The binder covered a mostly helical surface on the N-terminal domain of Peptidase_S41 from Dyella, where exposed hydrophobic side chains lay among arginines and aspartates. All structures here were computed, and every effect on binding is a prediction that no experiment has checked.

Target sequence: MRTTTFVLLLIFPMLSTAVQATDADSSVQAAEHLIQTHYAHRDRLATIHRVLGIDRRLGAYRAAASDAELVARVNADLRVASKDVDLRLMLKDTGEAARSAEQGGEVCRGRSNKPSRTPRIAYFDIDAHLRLAVPTCSPA

Starting nanobody (VHH): QVQLVETGGGLVQPGGSLRLSCTASGFTLSDYDNTWYRQAPGKQRELVAVIYGSNGYQNYTDSVRGRFTISRDNTKNMVYLQMNSLKPEDTAVYYCNVDDDDSWGQGTQVTVSS

Residues are numbered sequentially along each chain, without an antibody numbering scheme. At the start, binder L47, V50 and Y52 covered a hydrophobic strip formed by target V51, I54 and L58. Binder Y52 and N59 hydrogen-bonded to target D55, and binder Y37 to target R57. Salt bridges joined binder D33 and D99 to target R50, and binder D100 to target R57. Each design was made from the current lead, initially this nanobody, and its mutations were carried forward only if it ranked higher.

## Design 1: V50->N, Y57->R

Both mutations fell in CDR2, where V50 had rested against target I54 and L58, and Y57 had grazed target D55 and D77. The design ranked far lower, and no reliable complex was predicted. A polar asparagine probably suited the hydrophobic strip poorly, although the arginine may also have contributed.

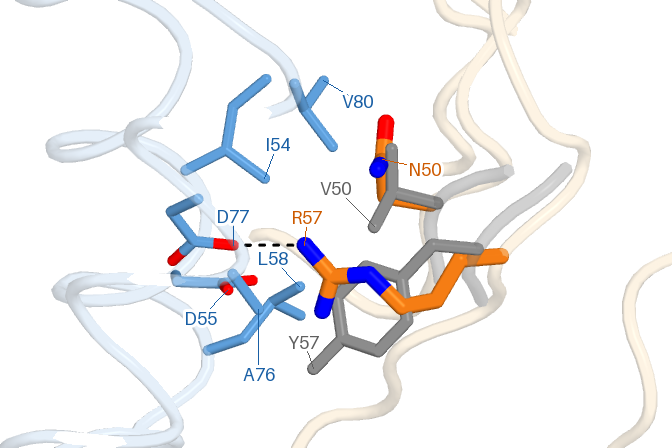
Y57->R and V50->N near target I54, D55, L58 and D77, with old side chains in gray, new ones in orange and target residues in blue. Only one of the repeated predictions is pictured each time, with dashes for its possible hydrogen bonds; only those that persist from model to model count as bonds in the text.

## Design 2: S54->T, N59->I, D99->P, D100->E

In CDR2, S54 had brushed target V80 and K83, while N59 had hydrogen-bonded to target D55 and touched L58. In CDR3, D99 and D100 had paired with target R50 and R57. This combination came out far behind in the prediction, with its placement uncertain. Isoleucine cannot supply asparagine's hydrogen bond, and proline removes a charge while constraining the backbone, so several causes were plausible.

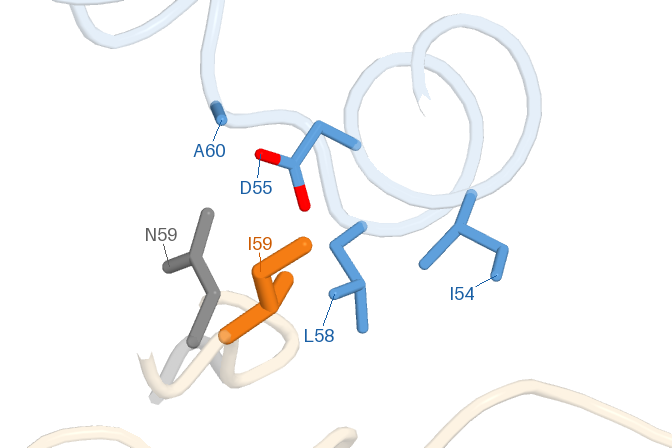
N59->I near target I54, D55 and L58, with the variant laid onto the earlier design's pose.

## Design 3: S54->V

Binder S54, in glancing contact with target V80 and K83, was changed alone. The design ranked lower. Valine made no consistent contact with the target, so in this pose the loop seemed to give up a water-friendly hydroxyl without burying the hydrophobic group that replaced it.

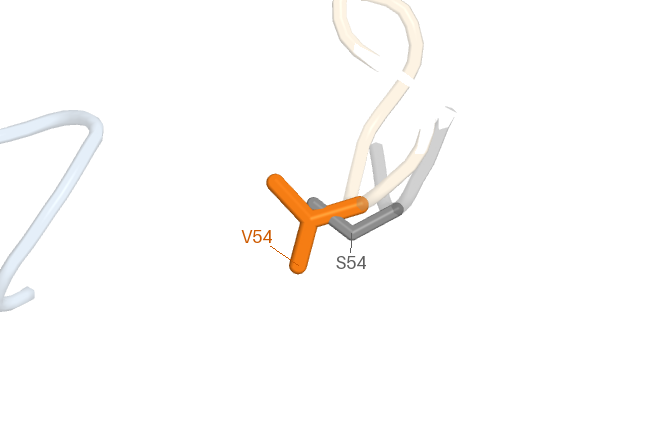
S54->V, with the old binder laid onto the new pose and no target residue close enough to draw.

## Design 4: Y52->R

The CDR2 tyrosine had lain against target V51, I54 and V80 and hydrogen-bonded to D55. Its replacement came out ahead in the prediction, and this design became the current lead.

Binder R52 formed salt bridges with target D55 and D77, touched V51 and hydrogen-bonded to its backbone. Binder Y57 gained packing and a hydrogen bond with target D55, and binder R65 bonded to the backbone of target L58. Pairing with the aspartates probably outweighed both the lost aromatic packing and the nearby positive charge of target R50.

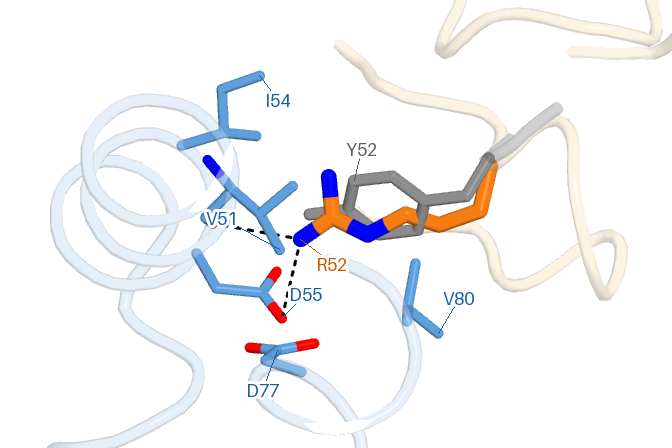
Y52->R among target V51, I54, D55, D77 and V80.

## Design 5: D33->Y, R52->I, S54->F, D99->E

D33 in CDR1 and D99 in CDR3 had both paired with target R50. Binder R52 had bridged target D55 and D77, and S54 had skimmed target V80. The result ranked far below the current lead and had no dependable docking position. Removing charge partners for both the basic and the acidic side of the site was a likely cause.

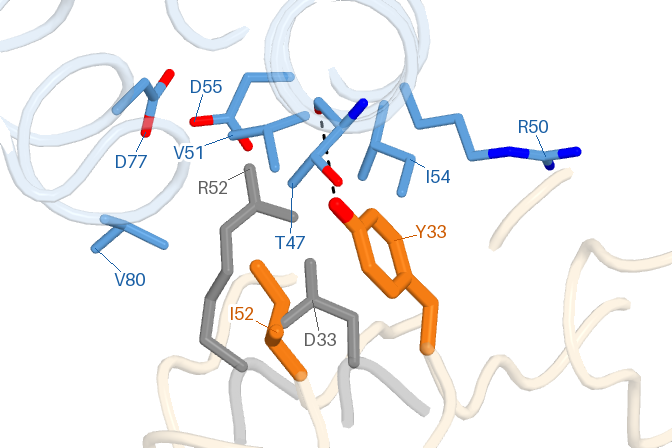
D33->Y and R52->I beside target R50, V51, I54, D55 and D77.

## Design 6: V50->I, N55->Q, Y57->H, N59->L

Within CDR2, V50 had contacted target I54 and L58, N55 had grazed target V80, Y57 had hydrogen-bonded to target D55, and N59 had leaned on target L58. The prediction put this design far behind and left its binding mode unresolved. Reshaping so many neighboring side chains may have spoiled the fit against the helix, but no single mutation could be blamed.

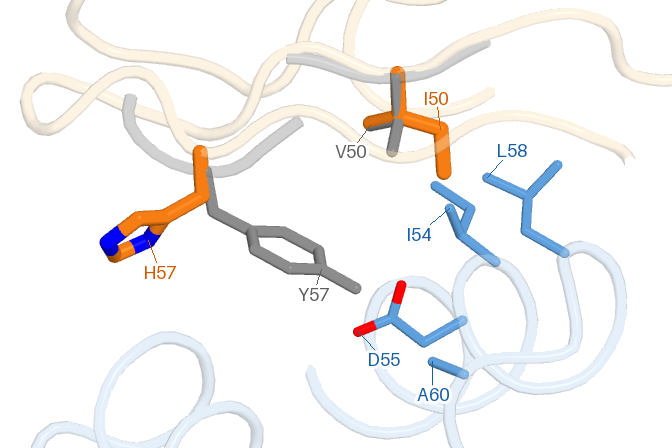
Y57->H and V50->I near target I54, D55 and L58, with the variant superimposed on the earlier pose.

## Design 7: D99->Y

Binder D99 had lain against target R50 and formed a salt bridge with it. With tyrosine there, the design ranked far lower and could not be placed with confidence. The current lead's pose apparently needed that charge pair, or had no room for a large ring in CDR3.

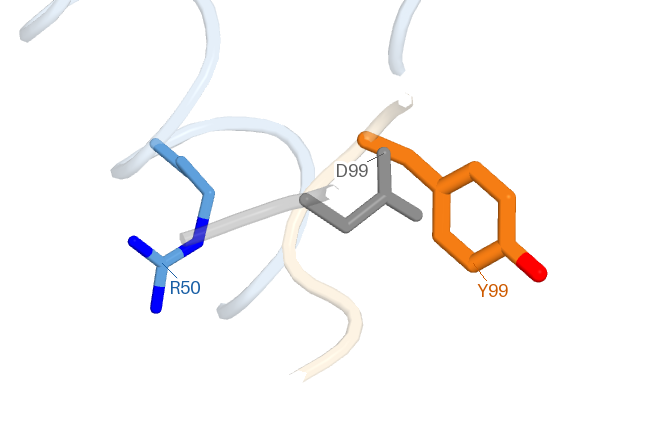
D99->Y next to target R50.

## Design 8: R52->I

Binder R52 had engaged target D55, D77 and the backbone of V51. The isoleucine variant fell far behind in the prediction, and no trustworthy complex emerged. Isoleucine can offer packing but no side-chain hydrogen bonds, which suggested that this position needed a polar partner for the target's aspartates.

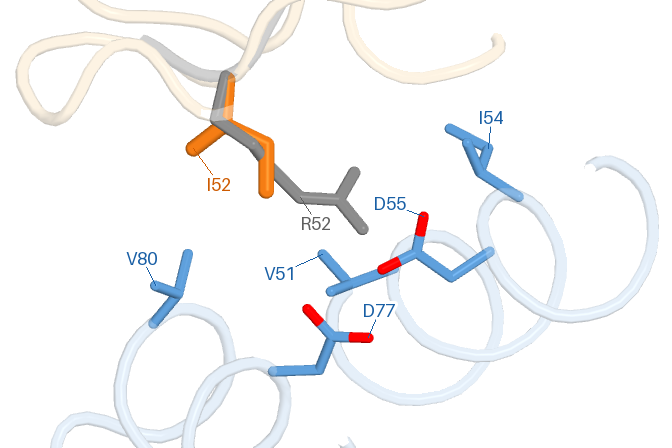
R52->I near target V51, I54, D55 and D77, with the variant laid onto the earlier pose.

## Design 9: T35->M, R52->G, D99->N, D100->L

T35 in CDR1 had only just reached target I54, while binder R52, D99 and D100 had made salt bridges to target D55, D77, R50 and R57. The design ranked far lower, without a settled orientation. Neutralizing all these charged side chains probably cost more than any added hydrophobic bulk could repay.

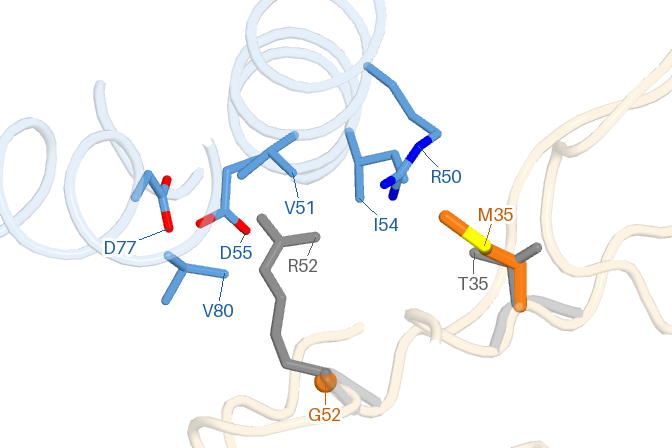
R52->G and T35->M near target R50, I54, D55 and D77, with the variant overlaid on the earlier pose.

## Design 10: D100->G

In CDR3, D100 had touched target R50 and I54 and paired with R57. Glycine left the design far behind in the prediction, with no clear position on the target. This version of the interface likely relied on the aspartate's charge and packing, though a more flexible loop could also have mattered.

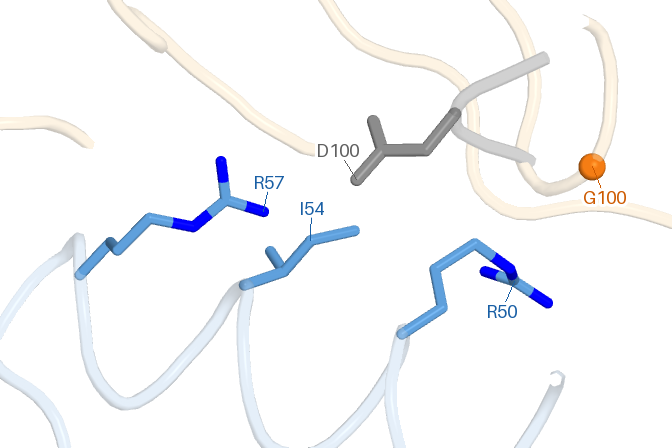
D100->G beside target R50, I54 and R57, with the variant placed on the earlier pose.

## Design 11: N55->A

Binder N55 in CDR2 had made only faint contact with target V80. The alanine design ranked far lower and yielded no reliable complex. The contacts did not explain this result; asparagine may have helped shape the loop itself.

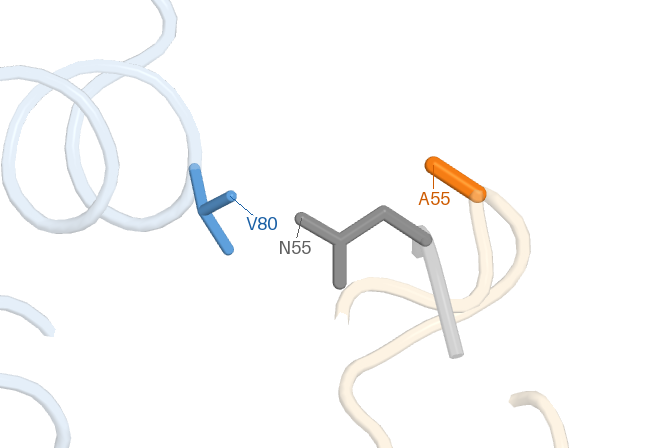
N55->A next to target V80.

## Design 12: D33->N, S54->R, Y57->T, D100->R

Binder D33 and D100 had paired with target R50 and R57, Y57 had hydrogen-bonded to target D55, and S54 had brushed target V80. Together the mutations came out far behind, and the predicted docking was uncertain. Removing acids and adding arginines plausibly turned attraction to the target's arginines into repulsion.

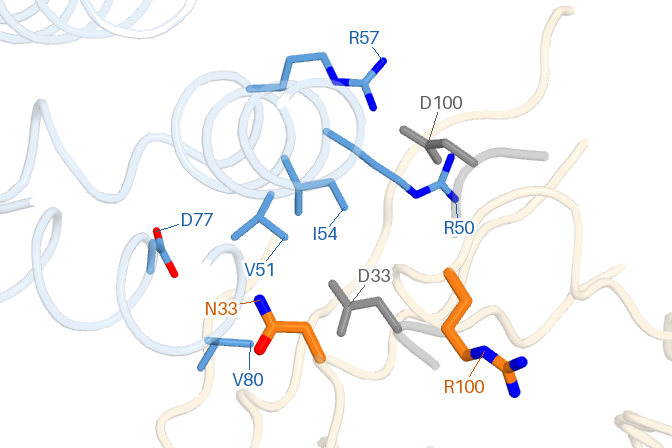
D33->N and D100->R with target residues including R50, I54 and R57.

## Design 13: R52->H, S54->V, D99->Y, D100->G

In CDR2, R52 had bridged target D55 and D77, and S54 had grazed target V80. In CDR3, D99 and D100 had paired with target R50 and R57. The design ranked higher and became the current lead, carrying all four mutations forward.

The binder shifted on the target. Its H52 lay against target V51 and I54 and hydrogen-bonded to D55. Binder V54 nestled against target T47 and V80, Y99 met target I54, and G100 had no lasting contact. Binder D33 also reached target I54, and Y57 moved its hydrogen bond from target D55 to D77. Binder L47 lost touch with target I54, as did V50 with target L58.

S54->V, D99->Y and D100->G had each ranked lower alone in earlier backgrounds. The shifted pose probably let hydrophobic packing stand in for the lost salt bridges, so the gain belonged to the combination.

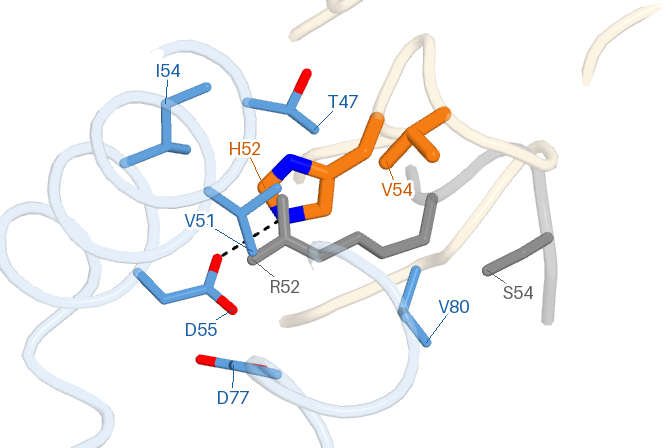
R52->H and S54->V among target T47, V51, I54, D55, D77 and V80.

## Design 14: H52->M

Binder H52 had combined packing against target V51 and I54 with a hydrogen bond to D55. Methionine ranked far lower. It kept the packing but lost the bond, while binder V54 left target T47 and V80, and D33 lost target I54. Binder Y57 gained contact with target V51 and a hydrogen bond to D55, evidently too little to compensate. A polar link from position 52 seemed to help hold CDR2 in place.

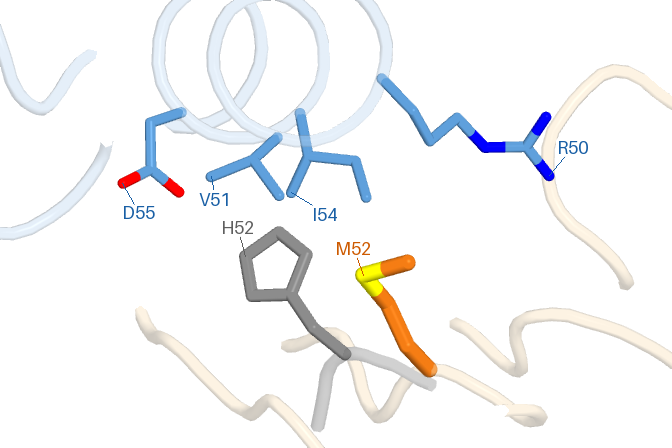
H52->M near target R50, V51, I54 and D55.

## Design 15: L29->V

L29 in CDR1 had made no regular contact with the target. The design came out about level in the prediction, and the current lead kept its leucine. Valine also stayed off the interface, which probably explained why a smaller hydrophobic side chain mattered so little.

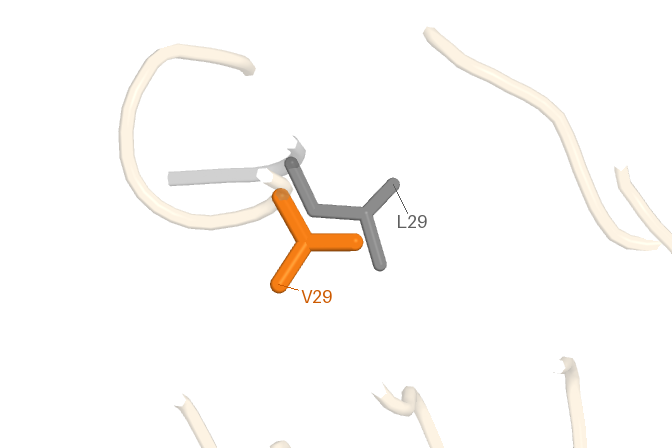
L29->V, with no target residue near enough to be shown.

## Design 16: D33->L, H52->R, Y57->F, Y99->S

Binder D33 had paired with target R50, H52 and Y57 had hydrogen-bonded to target D55 and D77 respectively, and Y99 had rested on target I54. This design came out far behind in the prediction.

The pose moved. Binder L33 met target V51 and I54, R52 bridged target D55 and D77 close to the like-charged R73, F57 touched target R73, and the S99 backbone bonded to target R50. Despite further new contacts, binder V54 lost its packing and N59 its bond to target D55. Those losses, along with the missing D33 charge and Y57 hydroxyl, may have outweighed the restored arginine salt bridges.

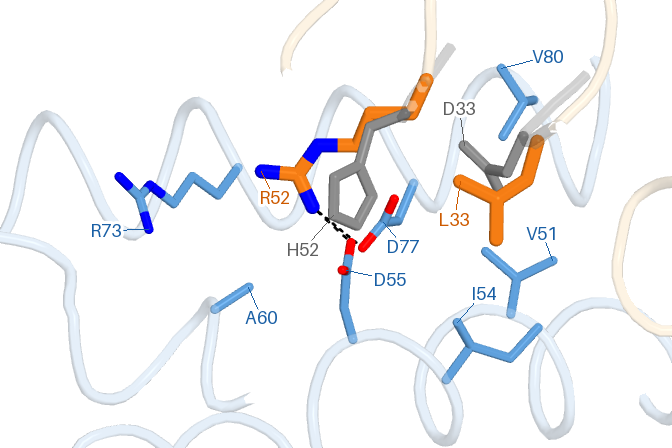
H52->R and D33->L near target V51, I54, D55, R73 and D77, with the old binder laid onto the new pose.

## Design 17: N34->M, G53->S

Neither N34 in CDR1 nor G53 in CDR2 had kept contact with the target. The pair of mutations ranked higher, and both entered the current lead. Binder S53 added a hydrogen bond to target R50, while M34 remained out of contact. The new bond was a plausible reason, though methionine might have helped by supporting the loops from within.

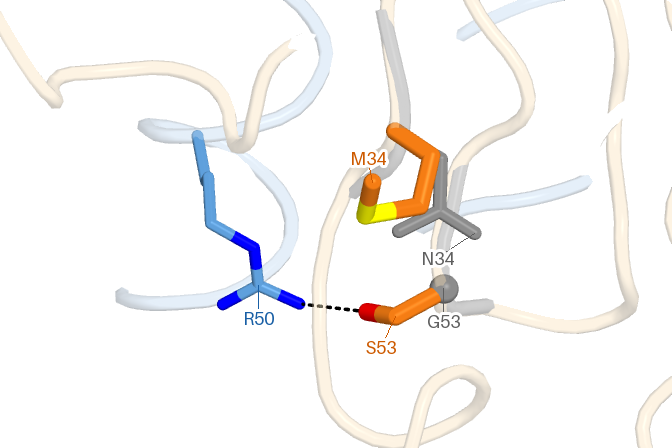
G53->S and N34->M with target R50.

## The resulting binder

Design 17 was the best overall and ranked far higher than the starting nanobody, with a confidently predicted interface. Its net mutations were N34->M, Y52->H, G53->S, S54->V, D99->Y and D100->G.

Final sequence: QVQLVETGGGLVQPGGSLRLSCTASGFTLSDYDMTWYRQAPGKQRELVAVIHSVNGYQNYTDSVRGRFTISRDNTKNMVYLQMNSLKPEDTAVYYCNVYGDDSWGQGTQVTVSS

In this model, binder Y99 also hydrogen-bonded to target R57. In the framework, T61 bonded to the backbone of target L58 and D62 paired with target R73, although like charges lay close together at binder D62 and target E69, and at binder R65 and target R73.

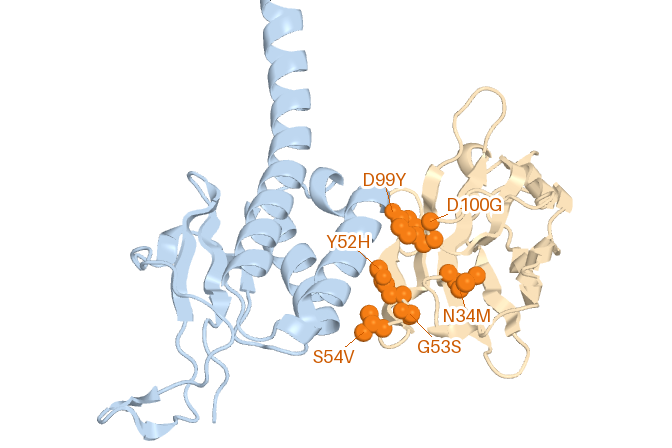
The whole final complex, with the target in pale blue, the binder in pale orange and side chains that differ from the start as orange spheres.

## What the target wanted from a binder

The predictions favored covering target V51, I54 and L58 with nonpolar or aromatic side chains, here binder L47, V50, H52 and Y99, while giving the surrounding charges polar partners. Binder position 52 did best with a side chain that could both pack and bond to target D55. The preferred pose also placed an acid at binder 33 and a small hydroxyl at 53 toward target R50, valine at 54 against target T47 and V80, tyrosine at 57 toward target D77, and an amide at 59 toward target D55.

The predictions argued against purely hydrophobic residues at binder 52 and alanine at 55. Designs that replaced D33, V50, Y57 or N59 also fell behind, though always alongside other mutations. Removing either binder D99 or D100 alone was disfavored; their loss was tolerated only together with CDR2 changes, in a shifted pose that offered new packing.